The binder covers a helix of the target, the loop that follows it and the neighboring strands, a surface of hydrophobic side chains edged with charged ones. The target is a zinc ribbon domain-containing protein from Sulfolobaceae, and the binder is a nanobody. All structures and outcomes here are computed, and none comes from an experiment.

Target sequence: MRKMERQIEVGVKCKECGTINKRGRLFCYNCGSLIENEEVKDKILTTYLYNIVTNIDKMSEVLDAKKDYVLGDSLKADYYIEFKDHIELIFIIKSYNEFIRFIPASVNKNRIRYVLILAFKEKNVLEMANMRDDVDMYKLAIIHGEYKLIPLTNNNEK

Starting nanobody: QVQLVESGGGLVQPGGSLRLSCAASGIDGIVLPMGWYRQAPGKQRELVARSNDFGRTKYADSVKGRFTISRDNDKSTVYLQMNSLKPEDTAVYYCNILQFNGDTFSITTSWGQGTQVTVSS

A model of the two together, with the target as the first chain:
Amino acid sequence: MRKMERQIEVGVKCKECGTINKRGRLFCYNCGSLIENEEVKDKILTTYLYNIVTNIDKMSEVLDAKKDYVLGDSLKADYYIEFKDHIELIFIIKSYNEFIRFIPASVNKNRIRYVLILAFKEKNVLEMANMRDDVDMYKLAIIHGEYKLIPLTNNNEK
Amino acid sequence: QVQLVESGGGLVQPGGSLRLSCAASGIDGIVLPMGWYRQAPGKQRELVARSNDFGRTKYADSVKGRFTISRDNDKSTVYLQMNSLKPEDTAVYYCNILQFNGDTFSITTSWGQGTQVTVSS
Repeated sequence: MRKMERQIEVGVKCKECGTINKRGRLFCYNCGSLIENEEVKDKILTTYLYNIVTNIDKMSEVLDAKKDYVLGDSLKADYYIEFKDHIELIFIIKSYNEFIRFIPASVNKNRIRYVLILAFKEKNVLEMANMRDDVDMYKLAIIHGEYKLIPLTNNNEK
Repeated sequence: QVQLVESGGGLVQPGGSLRLSCAASGIDGIVLPMGWYRQAPGKQRELVARSNDFGRTKYADSVKGRFTISRDNDKSTVYLQMNSLKPEDTAVYYCNILQFNGDTFSITTSWGQGTQVTVSS
């Protein structure tokens, strides 16, 4: 006999694989993809932006900054920062499939740096070699209850 | 809305000292790195010193050992102690702040109107 309990709807469906996860999980227990909600994405973005704007060696004059930037007709960045000498486009990558489908512009004429924050669990992407010198990658980690971004490329070392 | 008021400039003899102050008001966000820049006639504006929220500092090579940047406890005022002043330090000195608002995700840069420092023998 199947047991029917109508009042237990505390699960969140993983958008990548469909598995129902307990509320409060950061990553899907089946596929490792981020259990997406605005609060988690905002906290990841705040963590990155705060590290950048407080970095005394990287601080430069910011000319423009905005959330949810669209480049061309298809590439949507979670954040855009224009510095005097370069542009950063920040992408929160929520799954392995999203990562392998990410295609930055083939020719980089505008001094754009692509920042990928890998916000998913998986076992074969850690310590990836630099794929392009204009791409910076970070891994999201939770350390002592706080969000940390661990550099995966030599461009962000130190 | 953010207002930066520099003070402490003036005329001083070579070898003398000045202390610049920059008071920020109207901050509606997290207090972020504050700094001092200078521009001499006919030259580009250059960084002199900056400080972040964690007490880290960076100085231009030309002022290391002579200038000291500091911030007060609430991080809304930044100071530049200038010692062993040289005629080459003559310039308009500008205060600069970078502000991050986590609710709107905005990052903005604000500048003061400048204070003149003249080192004349």

Residues are numbered sequentially along each chain, not by an antibody scheme. Substitutions are always in the binder, whose binding loops are CDR1, CDR2 and CDR3.

## Trial 1

If we introduce I30F+F105R, does predicted binding go down? Yes, it drops sharply. The binder's Ile30 in CDR1 rests on target Tyr50, while its Phe105 in CDR3 lies against target Asp42, Leu45, Thr46, Lys67 and Tyr79. The variant cannot be placed reliably. Arginine may suit that partly oily site poorly, though either substitution could be responsible.

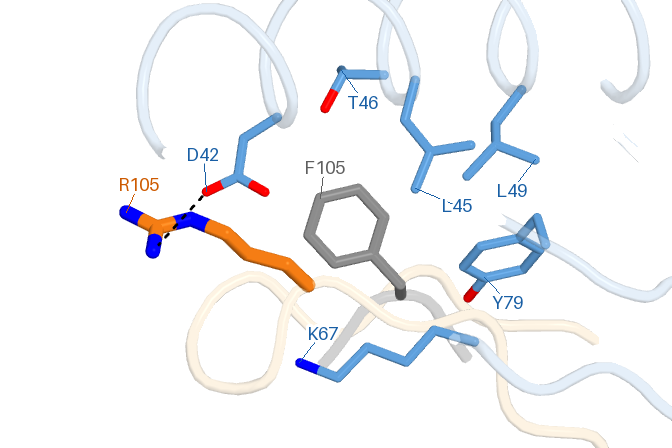
F105R beside target Leu45, Lys67 and Tyr79, with the old side chain gray, the new one orange and target residues blue. Here and below, any dashes link polar atoms that lie close in one sampled model; the text follows the consensus of the predictions, so the two can differ.

## Trial 2

Does binding get worse or better with L32I+F105W? Most likely neither, by prediction, so the starting design stays. In CDR1, Leu32 only grazes target Val53, whereas isoleucine packs against Val53 and Thr54. Trp105 keeps phenylalanine's contacts, including a backbone hydrogen bond to target Tyr79, and adds Leu49. The site appears to accept a larger aromatic ring.

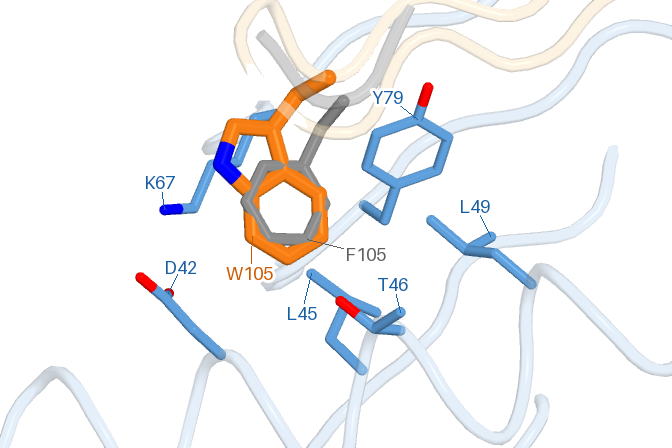
F105W among target Leu45, Leu49 and Tyr79.

## Trial 3

Would R50T+T109E bind better or worse than the best design so far? Worse, the prediction says. Binder Arg50 in CDR2 and Thr109 in CDR3 hydrogen-bond to the target backbone at Met59 and Val62, respectively. Disturbing both holds on this loop may be costly, but the variant has no dependable structure to show it.

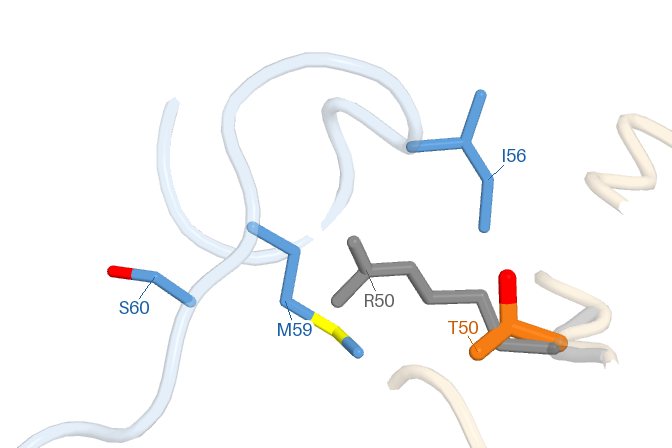
R50T near target Ile56 and Met59, laid onto the earlier design's pose.

## Trial 4

What does P33L+F105I+I107S do to predicted affinity? It lowers it greatly and leaves the binder's position uncertain. Binder Pro33 sits against target Val53, Thr54 and Met59, and binder Ile107 against Val53, Val62 and Ala65. Putting a small polar serine there while removing the ring at 105 plausibly sacrifices hydrophobic packing.

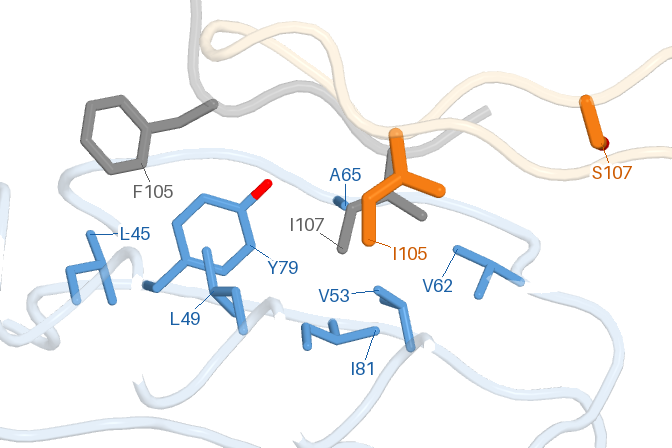
F105I+I107S near target Leu45, Val62 and Tyr79, laid onto the earlier design's pose.

## Trial 5

Is P33L+F105S expected to increase affinity? No, a large decrease is expected, and no clear pose emerges. Serine is too small to cover target Leu45 and Tyr79 as phenylalanine does. However, P33L is present again, so its effect cannot be separated from the loss of the ring.

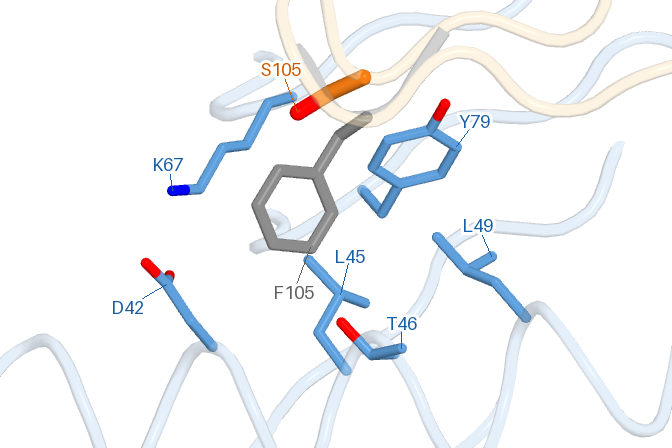
F105S near target Leu45 and Tyr79, laid onto the earlier design's pose.

## Trial 6

If we make T57P+L98K, does modelled binding fall? Yes, steeply. Binder Thr57 only brushes target Ile56, but binder Leu98 nestles among target Val53, Met59 and Val62. The new contacts are uncertain. Lysine may bury a charge in that hydrophobic patch, and proline may distort CDR2.

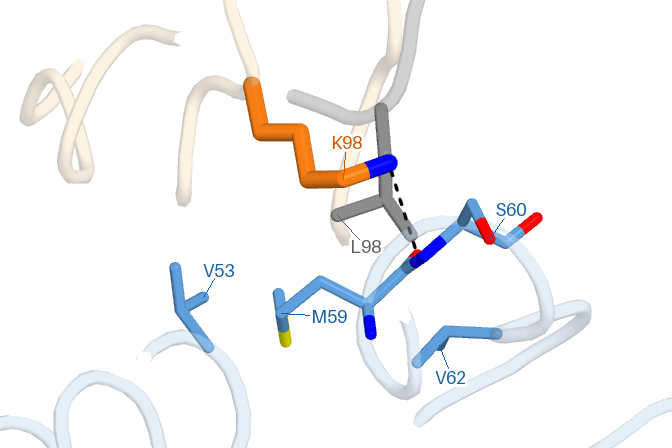
L98K facing target Val53, Met59 and Val62.

## Trial 7

Is binding better or worse with I107Y+T109A? Much worse, according to the prediction, which finds no convincing arrangement. Tyrosine may be too bulky for isoleucine's place between target Val53, Val62 and Ala65. Alanine, meanwhile, lacks the hydroxyl with which binder Thr109 bonds to the target backbone.

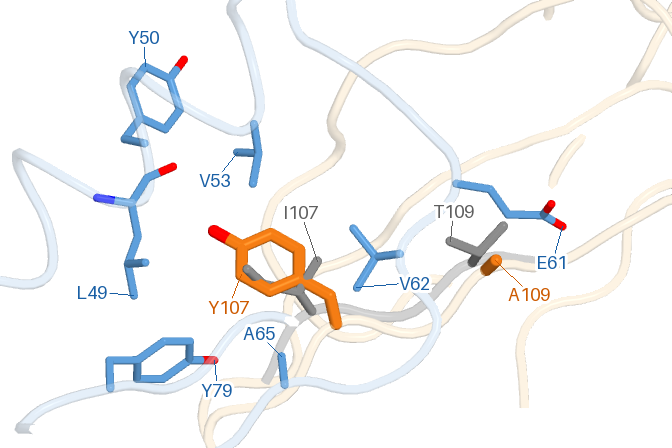
I107Y+T109A near target Val53, Val62 and Ala65, laid onto the earlier design's pose.

## Trial 8

Would P33T+R50V bind better or worse than the best design so far? It is predicted to bind better, and both substitutions carry forward. Thr33 keeps only target Met59 of proline's partners, and Val50 keeps target Ile56 but loses arginine's hydrogen bond. The binder shifts, and its Tyr37 and Asn52 gain hydrogen bonds to the target backbone at Ser60 and Val53. This new seating may outweigh the local losses.

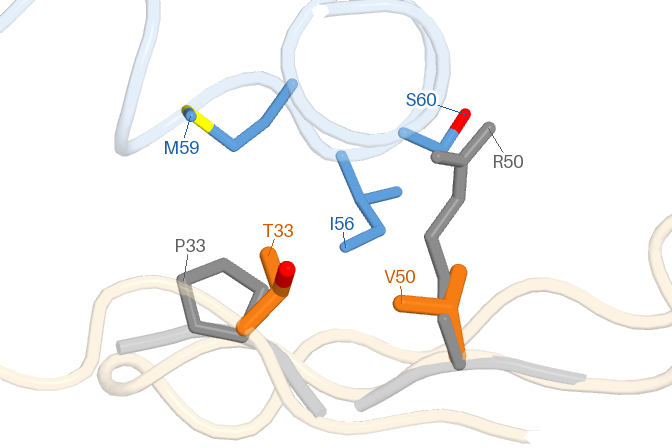
P33T+R50V near target Ile56 and Met59, with the old binder laid onto the new pose.

## Trial 9

What does R56H+G102P+S106Q do to computed affinity? It raises it, so all three are kept. His56 packs against target Ile56 as arginine did, position 102 still makes no lasting contact, and Gln106 touches target Lys66 more lightly than serine. Binder Phe100 regains target Leu49. These contacts explain little, although proline might stiffen CDR3.

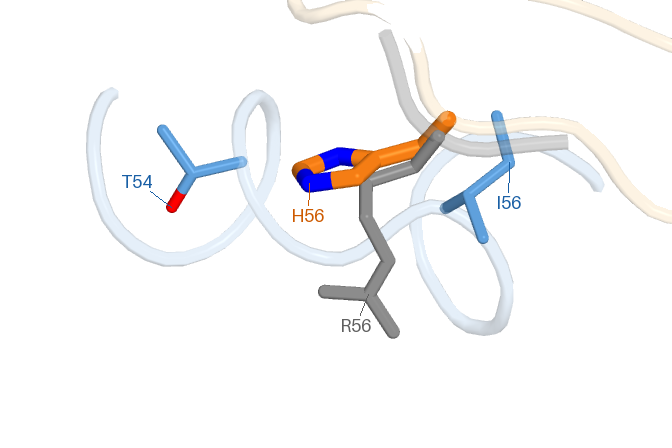
R56H beside target Thr54 and Ile56.

## Trial 10

Should we expect L32Y+I107L to increase affinity? No, a large decrease is predicted. Going in, binder Leu32 rests on target Val53 and Met59, and binder Ile107 meets target Ala65 through both packing and a backbone hydrogen bond. Tyrosine might crowd the interface, but without a trustworthy pose the cause stays open.

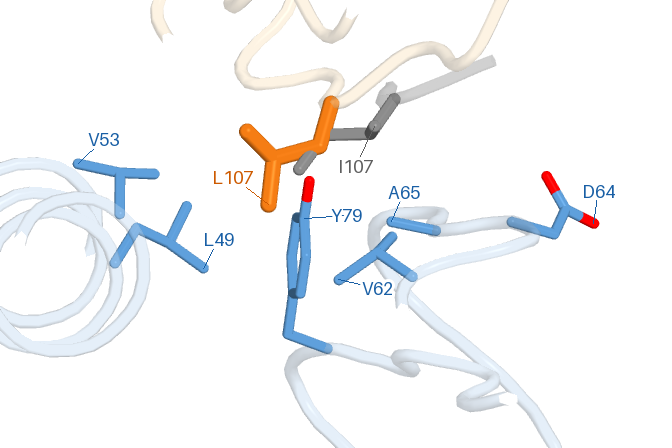
I107L among target Val53, Val62 and Ala65.

## Trial 11

If we introduce L32N+T109P, does predicted binding go down? No, it goes up, and the pair is retained. Asn32 keeps target Val53 but releases Met59, while Pro109 gives up threonine's hydrogen bond to the backbone of target Leu63. The gain may come from another shift in pose. Binder Arg45 forms a salt bridge with target Glu61 and a backbone hydrogen bond to Lys84, and binder Asn52 bonds to the backbone of target Thr54.

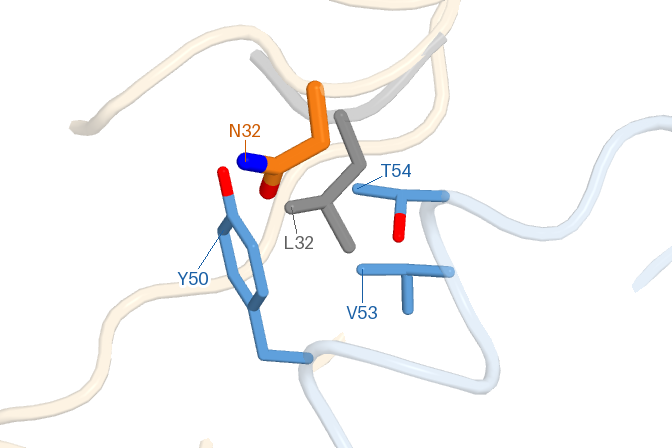
L32N near target Val53 and Thr54, with the old binder laid onto the new pose.

## Trial 12

Does N52D+I107V make binding worse or better? Far worse, in the model. Asp52 loses asparagine's hydrogen bond to the backbone of target Thr54, perhaps because a carboxylate cannot donate one. The shorter Val107 leaves target Leu49 and Val53 for Val62. The binder also moves, breaking its Arg45 salt bridge.

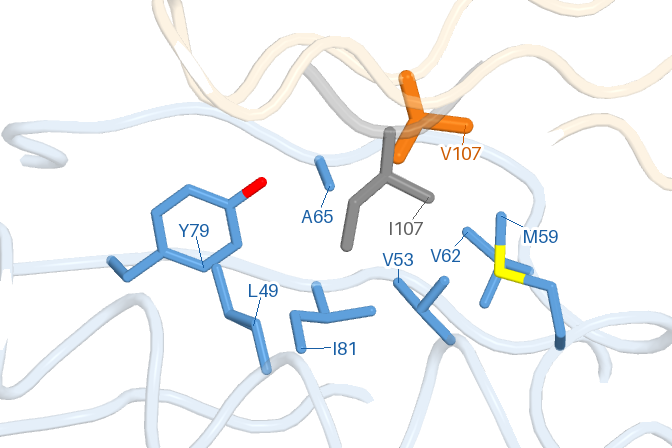
I107V among target Leu49, Val53, Val62 and Ala65.

## Trial 13

Would T57V+L98P+Q106L bind better or worse than the best design so far? It is predicted to be much worse. Binder positions 57 and 106 remain at the fringe of the interface, while Pro98 trades leucine's contacts with target Val53 and Val62 for Met59. Lost packing or backbone strain at 98 is a plausible cause, and the binder's Arg45 contacts disappear too.

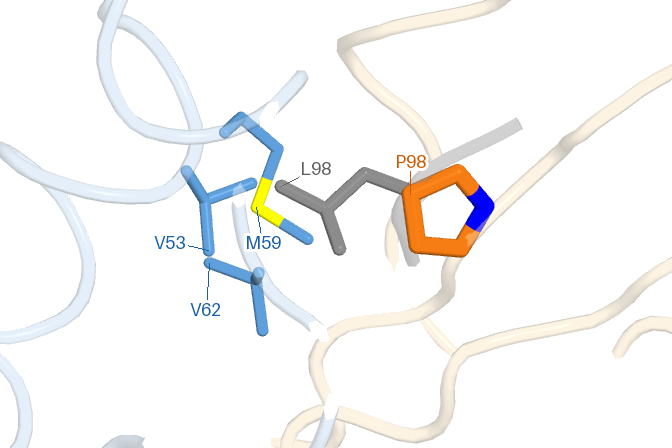
L98P beside target Val53, Met59 and Val62.

## Trial 14

What does N52E+K58R do to modelled affinity? It lowers it substantially. Binder Arg58 forms a salt bridge with target Asp57, where lysine bonded to the backbone. Glu52, like aspartate before it, loses the hydrogen bond to target Thr54, and binder Phe54 and His56 lose packing nearby. This hints that an acid suits position 52 poorly.

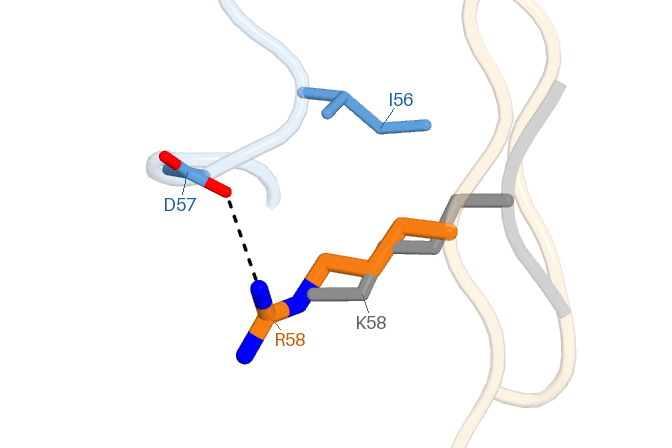
K58R beside target Ile56 and Asp57.

## Trial 15

Is T57Y+L98G+P109E expected to raise affinity? No, a steep fall is expected. Binder positions 57 and 109 hardly reach the target before or after. Glycine removes the side chain that covered target Val53 and Val62, again suggesting that binder Leu98 matters, though the binder's Arg45 contacts are also lost.

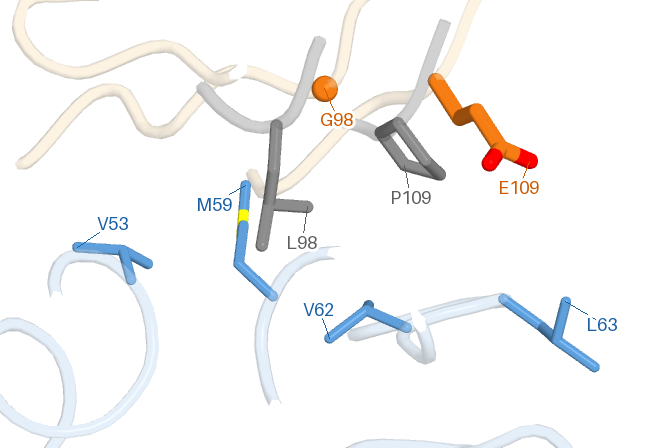
L98G+P109E near target Val53, Val62 and Leu63.

## Trial 16

If we try V50Y+N52L+P109W, does predicted binding drop? Yes, it does. The binder's new Tyr50 hydrogen-bonds to target Asp57, and its Trp109 spreads over target Ser60, Glu61 and Val62. Yet Leu52 loses the hydrogen bond to target Thr54, and binder Arg45 loses its salt bridge. The added contacts apparently fail to compensate.

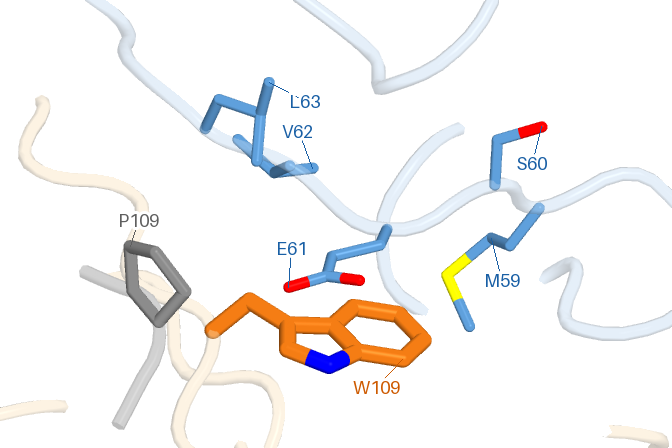
P109W against target Ser60, Glu61 and Val62.

## Trial 17

Does binding get worse or better with V50R+I107L+P109T? Better, by prediction, and all three are adopted. Arg50 and Thr109, both starting residues restored, hydrogen-bond to the target backbone at Ile56 and Val62, which the side chains of valine and proline cannot do. Leu107 keeps target Ala65 and exchanges Leu49 and Val53 for Val62 and Ile81. Leucine is thus tolerated here, suggesting that the drop in trial 10 reflects L32Y or the different surroundings.

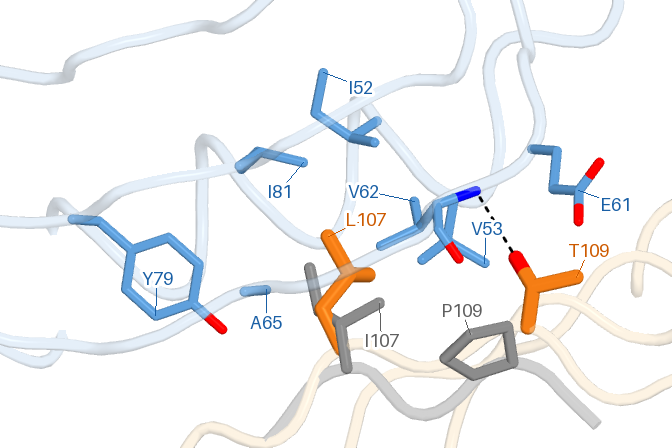
I107L+P109T near target Glu61, Val62, Ala65 and Ile81.

## What the target wants

The best design overall comes from trial 17 and is predicted to bind far better than the start, with a confidently modelled interface. It carries L32N+P33T+R56H+G102P+S106Q+I107L.

Final nanobody: QVQLVESGGGLVQPGGSLRLSCAASGIDGIVNTMGWYRQAPGKQRELVARSNDFGHTKYADSVKGRFTISRDNDKSTVYLQMNSLKPEDTAVYYCNILQFNPDTFQLTTSWGQGTQVTVSS

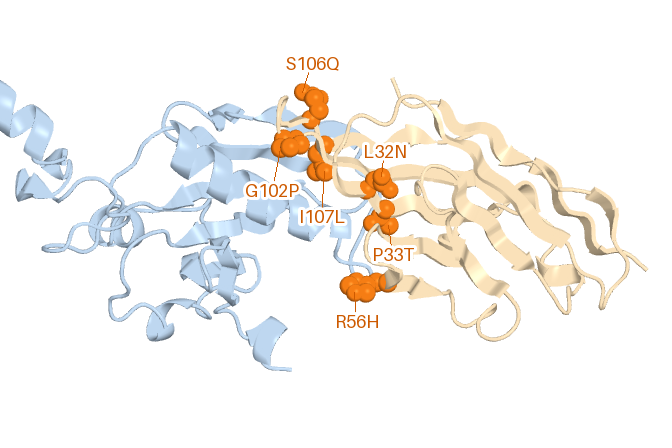
The final complex, with the target pale blue, the binder pale orange and side chains that differ from the start as orange spheres.

The predictions favor a hydrophobic CDR3. It places Leu98 on target Val53 and Val62, Phe100 along the helix, an aromatic residue at 105 against target Leu45 and Tyr79, and leucine or isoleucine at 107 by target Ala65.

Around that core, they favor hydrogen bonds to the target backbone, from binder Thr33, Arg50, Asn52 and Thr109 to target Val53, Ile56, Thr54 and Val62, respectively. Positions 50 and 109 can do without these bonds in some poses. At the edges, binder Lys58 pairs with target Asp57, and binder Trp111 hydrogen-bonds to target Glu61.

The predictions disfavor variants that replace binder Asn52 or Leu98, remove the ring at 105, or put serine, valine or tyrosine at 107. Because every trial combines substitutions, these preferences for single positions remain inferences.